# Editing a nanobody against the toxin RelE

A phenylalanine on one helix of the bacterial toxin RelE offers a greasy ring right beside an arginine and a lysine. The site around it takes in neighboring helical surface and a strand near the N-terminus. All structures and binding outcomes here come from computer prediction, and none from an experiment.

RelE sequence: MYELILSPDAEKALSKLQRSDRKLFKQIASAIDQLAGDPFLGKPLVENLKGFHSYRVRDYRILYEIENKFLRVLILQIQHRKEVYR

Starting nanobody: QVQLQESGGGLVQAGGSLRLSCAASGSTFRFTSAGWYRQAPGKEREQVAGIYFRSIIDYADSVKGRFTISRDNDTVYLQMNSLKPEDTAVYYCAATRGRISISPDGYDYWGQGTQVTVSS

Here is the predicted structure of the unmutated complex.
Amino acid sequence: MYELILSPDAEKALSKLQRSDRKLFKQIASAIDQLAGDPFLGKPLVENLKGFHSYRVRDYRILYEIENKFLRVLILQIQHRKEVYR
Amino acid sequence: QVQLQESGGGLVQAGGSLRLSCAASGSTFRFTSAGWYRQAPGKEREQVAGIYFRSIIDYADSVKGRFTISRDNDTVYLQMNSLKPEDTAVYYCAATRGRISISPDGYDYWGQGTQVTVSS
């Protein structure tokens, strides 16, 4: 089981989802918790995003980093798929 | 060893208020997420409110607008206003470190519960 660390941006995004679409919030929170159990479920990214992983939930993606040596998963961004990486 | 202890339960008339508290003891415990659950006789335990990491808060529809979860370091609170007989239950505090879970199996620590009884 990996420890979850949420960036401020990821926390803000989850809070916004909880207020705007509680069902989607629960789906994404559940997915994030699944990543704590197996962070290799997501797709590893390449090129300028090498070292990061992506996991999709409906029209959203979860951008995260695995610190395998410390058994931590850093949830960096939760974005609608039409948005560019920020 | 971490132990959670609820306090603030009791008997109150409908329309009244109660404030529940939950504190950890035994060591320097820093939870990242906590929740309040309740269980009425013959019913399944249900989540009433959750506070996750610093600012993510969620409530059951049945208590939204009436109940408020908050935290102060290692203490978590549940302010219960406009209480109804349907709120009668044993209330449990739950906490975890490094998780975000809306299901009971995501919480590592549980209190023994405090009875809340709302008469009408």

Numbering runs sequentially along each chain, with no antibody scheme. Each round edits the template, meaning the best nanobody so far, and is compared with it.

## Round 1: G98L and I102N

In CDR3, Gly98 hydrogen-bonds backbone to backbone with RelE's Leu4, and Ile102 rests on RelE's Lys26. Predicted affinity is much lower with these edits, and no reliable pose emerges. Leucine may crowd the strand, though either edit could be responsible.

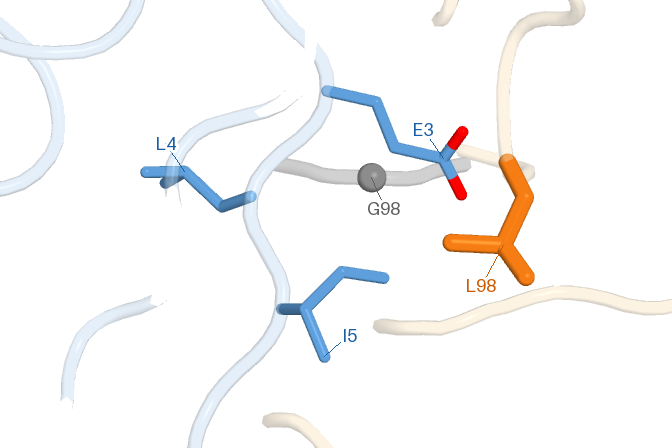
G98L overlaid on the template's pose near Glu3, Leu4 and Ile5, with the old side chain gray, the new one orange and target residues blue. Throughout, dashed lines are the polar contacts of just the one model drawn; a bond that most other predictions lack is treated as absent in the text.

## Round 2: I56K and D58L

CDR2's Ile56 packs against the target's Glu11, Leu14 and Phe25. Asp58 touches Phe25, hydrogen-bonds to Gln18 and forms a salt bridge with Arg22. The variant has far lower predicted affinity and an uncertain placement. Putting charge on a greasy patch while removing a salt bridge plausibly hurts twice.

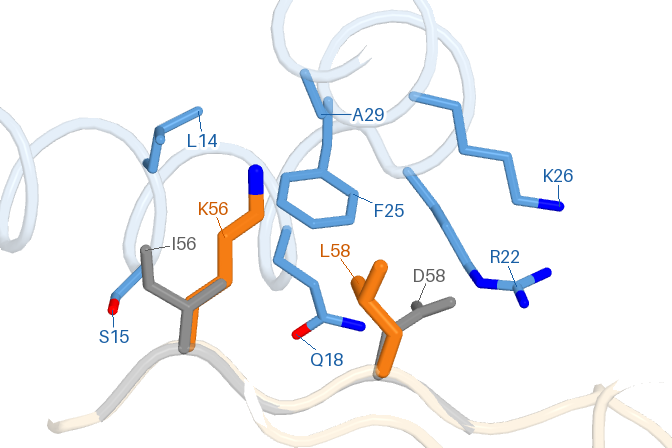
I56K and D58L on the template's pose, near target Leu14, Gln18, Arg22 and Phe25.

## Round 3: R54H, I57N, S101K and I102P

Arg54 pairs with RelE's Glu11, Ile57 grazes its Gln18, Ser101 grazes its Asp33, and Ile102 meets its Lys26. Computed affinity drops sharply. His54 and Lys101 make backbone hydrogen bonds to Glu11 and Asp33, but Pro102 finds no steady partner. The binder's Asp58 and Tyr59 also lose contacts with Arg22, suggesting a shifted fit.

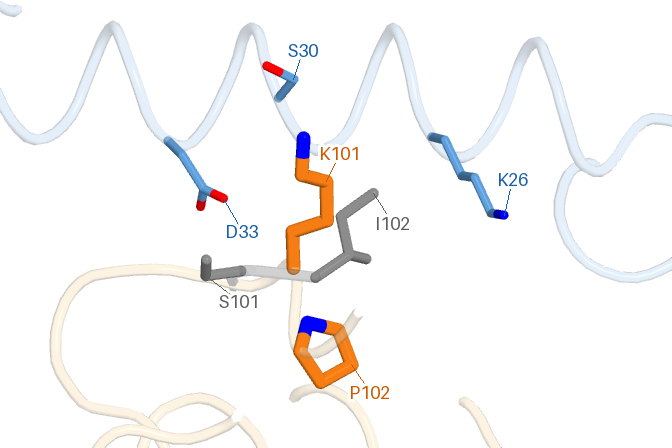
I102P and S101K with target Lys26, Ser30 and Asp33.

## Round 4: R99H

Arg99 in CDR3 forms a salt bridge with the target's Asp33. With histidine, predicted affinity is much lower. His99 lies against RelE's Met1 instead, and the binder's Phe53 leaves RelE's Leu4. A shorter, mostly neutral side chain probably cannot replace arginine beside that acid.

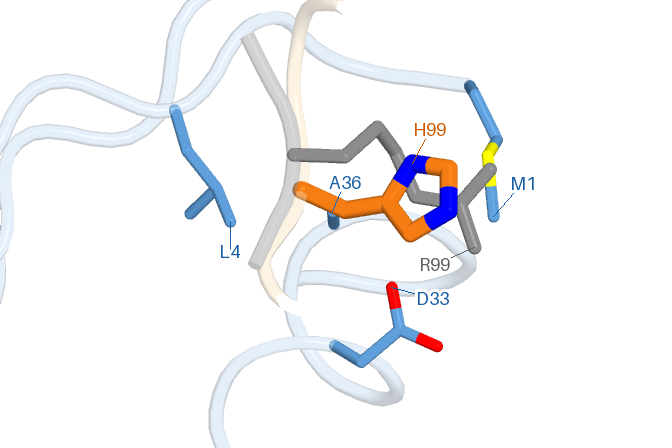
R99H with target Met1, Leu4, Asp33 and Ala36.

## Round 5: S55D, I56L, R99A and I100E

Ser55 hydrogen-bonds to RelE's Glu11, Ile56 covers its Leu14 and Phe25, Arg99 pairs with its Asp33, and Ile100 packs on its Ala29 and Ile32. Modelled affinity falls steeply, leaving no trustworthy pose. Adding acids near Glu11 and Asp33 while removing a positive charge may cause repulsion.

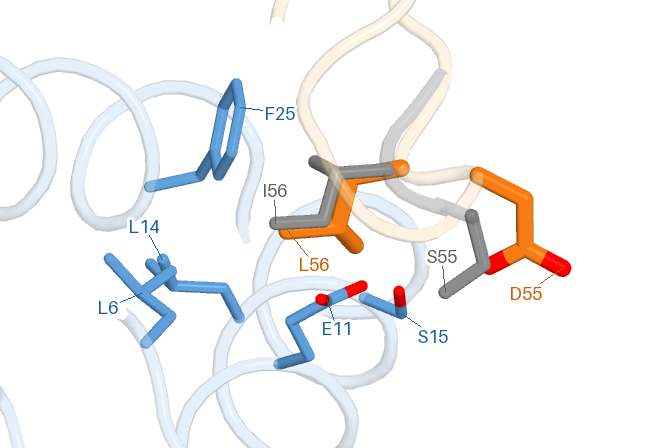
I56L and S55D on the template's pose, near target Glu11, Leu14 and Phe25.

## Round 6: I100R

Ile100 sits against the target's Ala29 and Ile32. This edit alone makes predicted affinity far lower, and the complex has no dependable arrangement. A long, charged side chain likely suits this hydrophobic patch poorly, even with the target's Asp33 nearby.

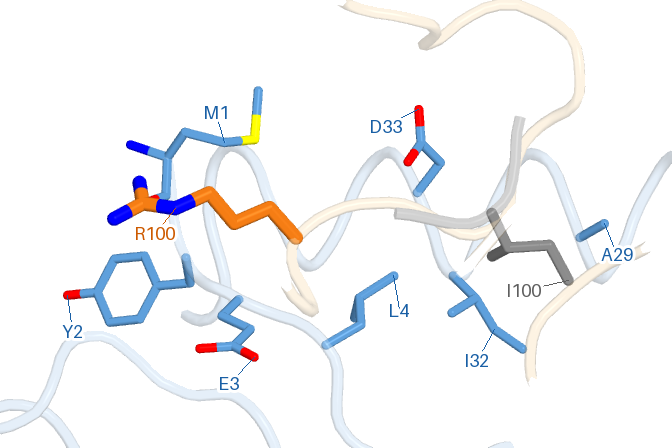
I100R on the template's pose, near target Leu4, Ala29, Ile32 and Asp33.

## Round 7: G98N

Gly98 supplies the backbone bond to RelE's Leu4. Asparagine gives lower predicted affinity. The bond disappears, and Asn98 only brushes the target's N-terminal residues and Ala36. Although CDR3 gains contacts with RelE's Ala29 and Asp33, a side chain here seems to keep the loop off the strand.

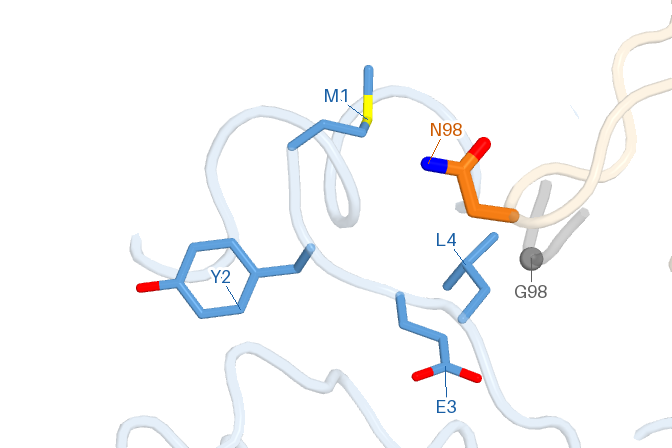
G98N beside target Met1, Tyr2, Glu3 and Leu4.

## Round 8: G98F

The same glycine, bonded to target Leu4, now becomes aromatic. Predicted affinity is much lower. Phe98 packs on RelE's Met1 and the loop gains the same contacts as in round 7, but the backbone bond is again missing. Polar and greasy replacements both lose, so glycine's small size or flexibility probably matters.

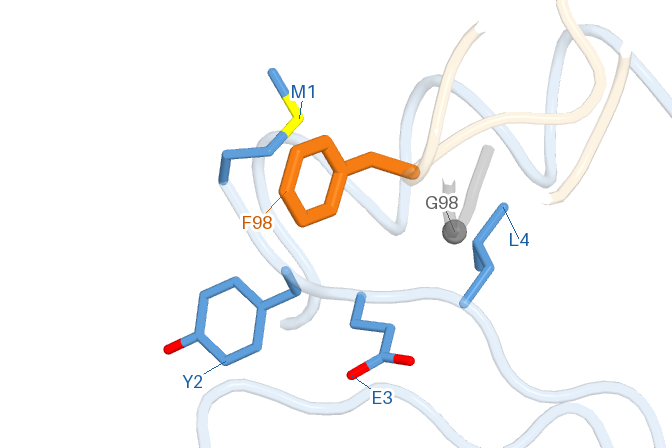
G98F beside target Met1, Tyr2, Glu3 and Leu4.

## Round 9: R54S and I57G

Arg54 has its salt bridge to RelE's Glu11, while Ile57 lightly touches RelE's Gln18. The pair lowers computed affinity. Ser54 and Gly57 hydrogen-bond to those same partners, but the binder's Asp58 stops packing on Gln18 and its Ile100 leaves target Ile32. The lost packing may outweigh the new bonds.

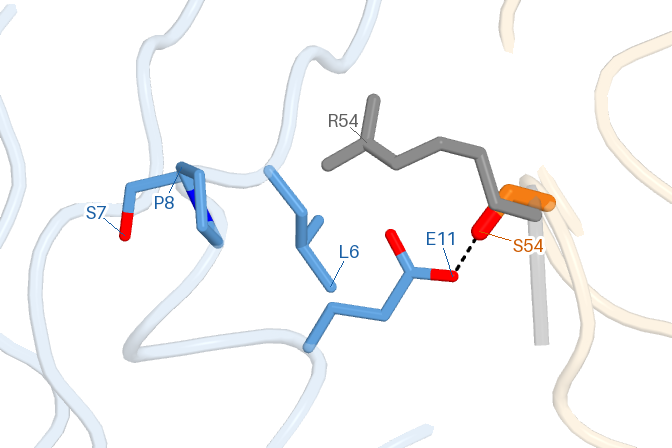
R54S with target Leu6, Ser7, Pro8 and Glu11.

## Round 10: S101A

Ser101 in CDR3 makes only glancing contact with the target's Asp33. Predicted affinity is much higher with alanine, and this variant becomes the template. Ala101 bonds to Asp33 through its backbone, while neighboring Ile102 spreads onto RelE's Phe25, Ala29 and Ser30. Dropping the hydroxyl apparently lets the loop settle against the helix.

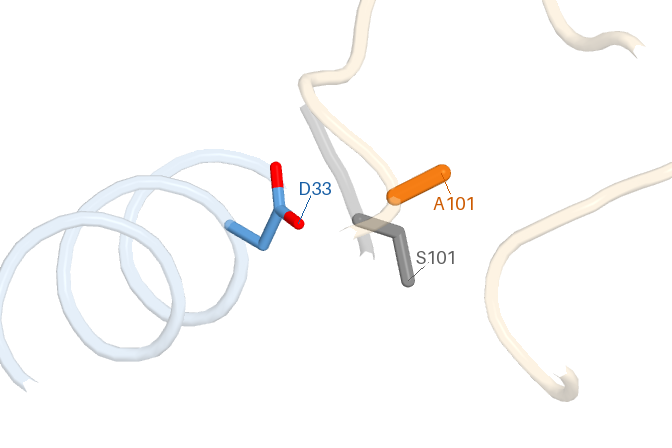
S101A beside target Asp33.

## Round 11: I56Y, D58L, G98L and I100V

Ile56 and Ile100 cover RelE's hydrophobic patches around Phe25 and Ile32, Asp58 pairs with its Arg22, and Gly98 bonds to its Leu4. The result is far lower predicted affinity, without a credible pose. Losing the glycine could be enough, judging by rounds 7 and 8, but the other edits may contribute.

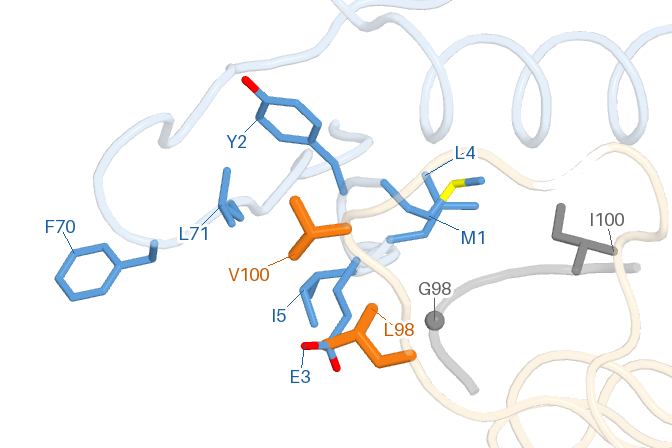
I100V and G98L on the template's pose, near target Tyr2, Glu3, Leu4 and Ile5.

## Round 12: I57L and A101V

Ile57 skims target Gln18, and Ala101 holds its backbone bond to target Asp33. Modelled affinity comes out much lower. Leu57 still only skims, while Val101 loses the bond and the binder's Ile102 leaves RelE's Phe25 and Ser30. Valine's branching may unseat the loop, though it is not tested alone.

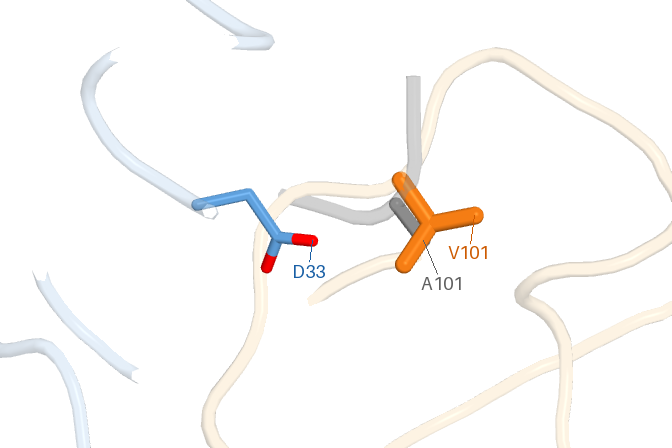
A101V beside target Asp33.

## Round 13: Y59F and I100G

Tyr59's backbone bonds to RelE's Arg22. Ile100 packs on RelE's Ala29 and Ile32, with a backbone bond to Asp33. Predicted affinity declines greatly. Both new residues make only faint contact, and the binder's Gly98 loses its strand bond. Removing the isoleucine probably leaves CDR3 without a hydrophobic anchor.

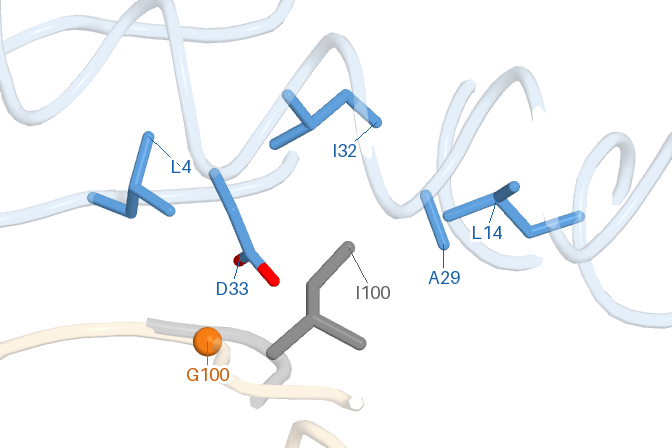
I100G with target Leu4, Leu14, Ala29, Ile32 and Asp33.

## Round 14: A34V and I102P

Ala34 in CDR1 has no lasting target contact. Ile102 lies across RelE's Phe25, Lys26, Ala29 and Ser30, with a backbone bond to Asp33. Predicted affinity is higher, so both edits join the template.

Val34 stays off the target. Pro102 packs on Lys26, Ala29 and Ser30, and its backbone bonds to Lys26. The binder's Gln47 and Tyr52 also gain hydrogen bonds to that lysine, and Gln47 reaches RelE's Arg22. Proline may stiffen the loop usefully, but it shares the credit with Val34 and was part of the losing set in round 3.

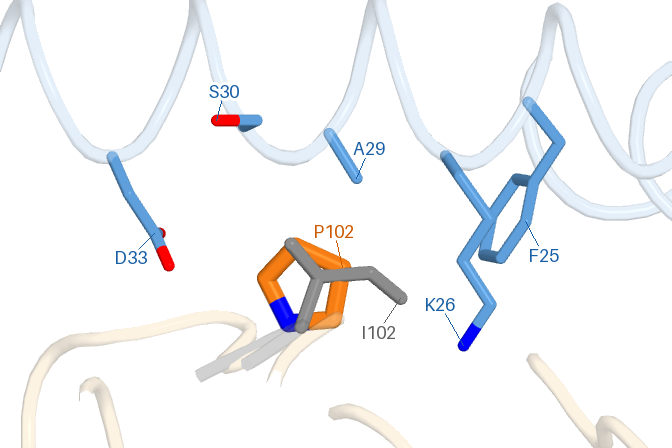
I102P with target Phe25, Lys26, Ala29, Ser30 and Asp33.

## Round 15: F53R, D58G, Y59R and P102I

Phe53 covers the target's Leu4 and Leu6, Asp58 now pairs with both its Arg22 and Lys26, Tyr59 bonds to Arg22, and Pro102 rests on Lys26. Computed affinity plunges and the pose is unresolved. Removing an acid and adding arginine beside basic target residues is a likely cause, as is losing the ring.

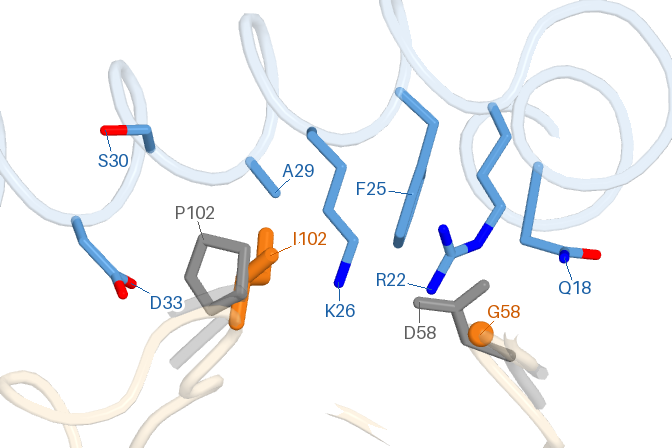
P102I and D58G on the template's pose, near target Gln18, Arg22, Lys26 and Ala29.

## Round 16: D58P and G98P

Asp58 engages RelE's Gln18, Arg22 and Lys26, and Gly98 bonds to its Leu4. With prolines, predicted affinity is far lower and no convincing pose appears. Proline has neither a charge nor a backbone NH, so both attachments are probably compromised.

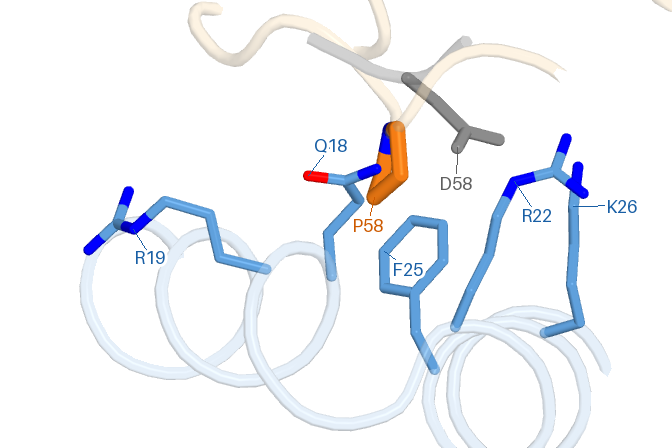
D58P on the template's pose, near target Gln18, Arg22, Phe25 and Lys26.

## Round 17: F53L and I100L

Phe53 packs on target Leu4 and Leu6, and Ile100 on target Leu6, Ala29 and Ile32. Predicted affinity ends up much lower. Leu53 gives up Leu4, Leu100 gives up Leu6, and the binder's Arg54 and Ser55 lose their hydrogen bonds to RelE's Glu11. Both edits keep hydrophobicity, so shape seems to matter too.

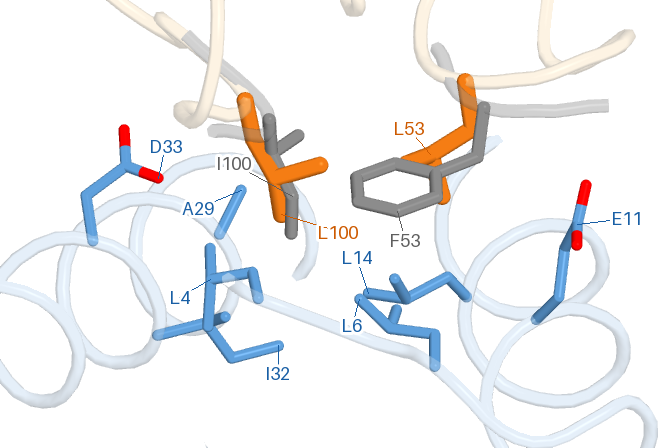
I100L and F53L with target Leu4, Leu6, Glu11, Ala29 and Ile32.

## Round 18: A101K and P102F

The backbones of Ala101 and Pro102 bond to RelE's Asp33 and Lys26, respectively. A large fall in predicted affinity follows. Lys101 hardly touches Asp33 despite its opposite charge. Phe102 reaches target Phe25, but the binder's Gln47 and Tyr52 lose their bonds to Lys26. The added bulk may disturb the loop's fit.

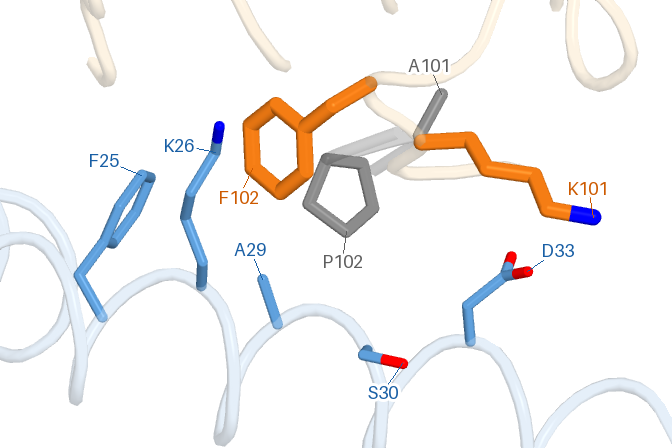
P102F and A101K with target Phe25, Lys26, Ala29, Ser30 and Asp33.

## Round 19: T32S, R54D, T96V and S103D

Thr32 in CDR1 and Thr96 and Ser103 in CDR3 have no steady target partners, while Arg54 now bonds to RelE's Glu11 through its backbone. Predicted affinity rises, and all four edits are kept. Asp54 retains that bond despite placing like charges close together, the other three remain out of contact, and the binder's Arg97 gains packing on target Glu3. These contacts do not clearly explain the gain.

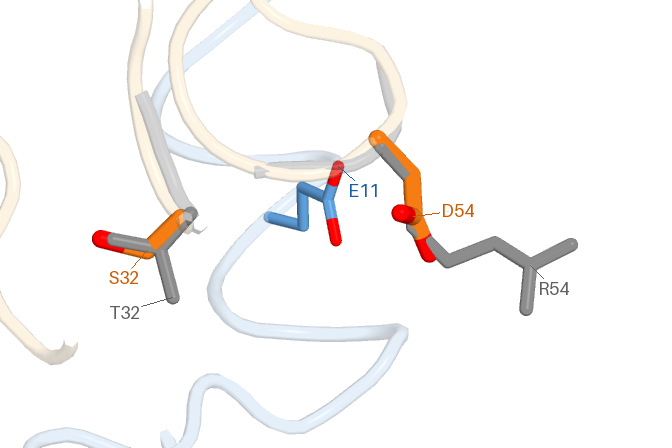
R54D and T32S, with target Glu11.

## What RelE wants from a binder

The best design carries T32S, A34V, R54D, T96V, S101A, I102P and S103D. Its predicted affinity is much higher than the starting nanobody's, and its modelled interface is confident.

Final nanobody: QVQLQESGGGLVQAGGSLRLSCAASGSTFRFSSVGWYRQAPGKEREQVAGIYFDSIIDYADSVKGRFTISRDNDTVYLQMNSLKPEDTAVYYCAAVRGRIAPDPDGYDYWGQGTQVTVSS

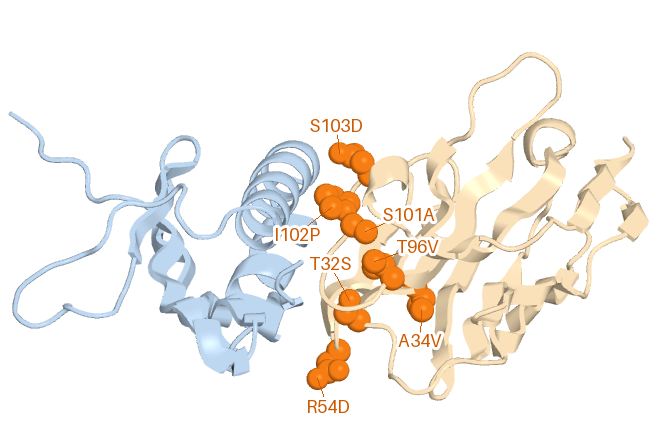
The final complex, with RelE pale blue, the nanobody pale orange and side chains that differ from the start as orange spheres.

Single edits give the clearest guidance. The predictions favor glycine at binder position 98 for backbone pairing with RelE's Leu4, and arginine over histidine at 99 beside its Asp33. They favor hydrophobic isoleucine at 100 against its Ala29 and Ile32, and alanine over serine at 101, where the backbone bonds to Asp33.

Evidence elsewhere comes from grouped edits and is less certain. It favors the binder's aromatic Phe53 over the target's Leu4 and Leu6, hydrophobic Ile56 against Leu14 and Phe25, and polar Ser55 at Glu11. Acidic Asp58 suits RelE's Arg22 and Lys26, and compact Pro102 suits the nearby helix in this template. Position 54 does not appear to need a positive charge.

The predictions disfavor adding a side chain at 98, putting charge on the hydrophobic patches, removing the acid at 58, and adding bulk at 101.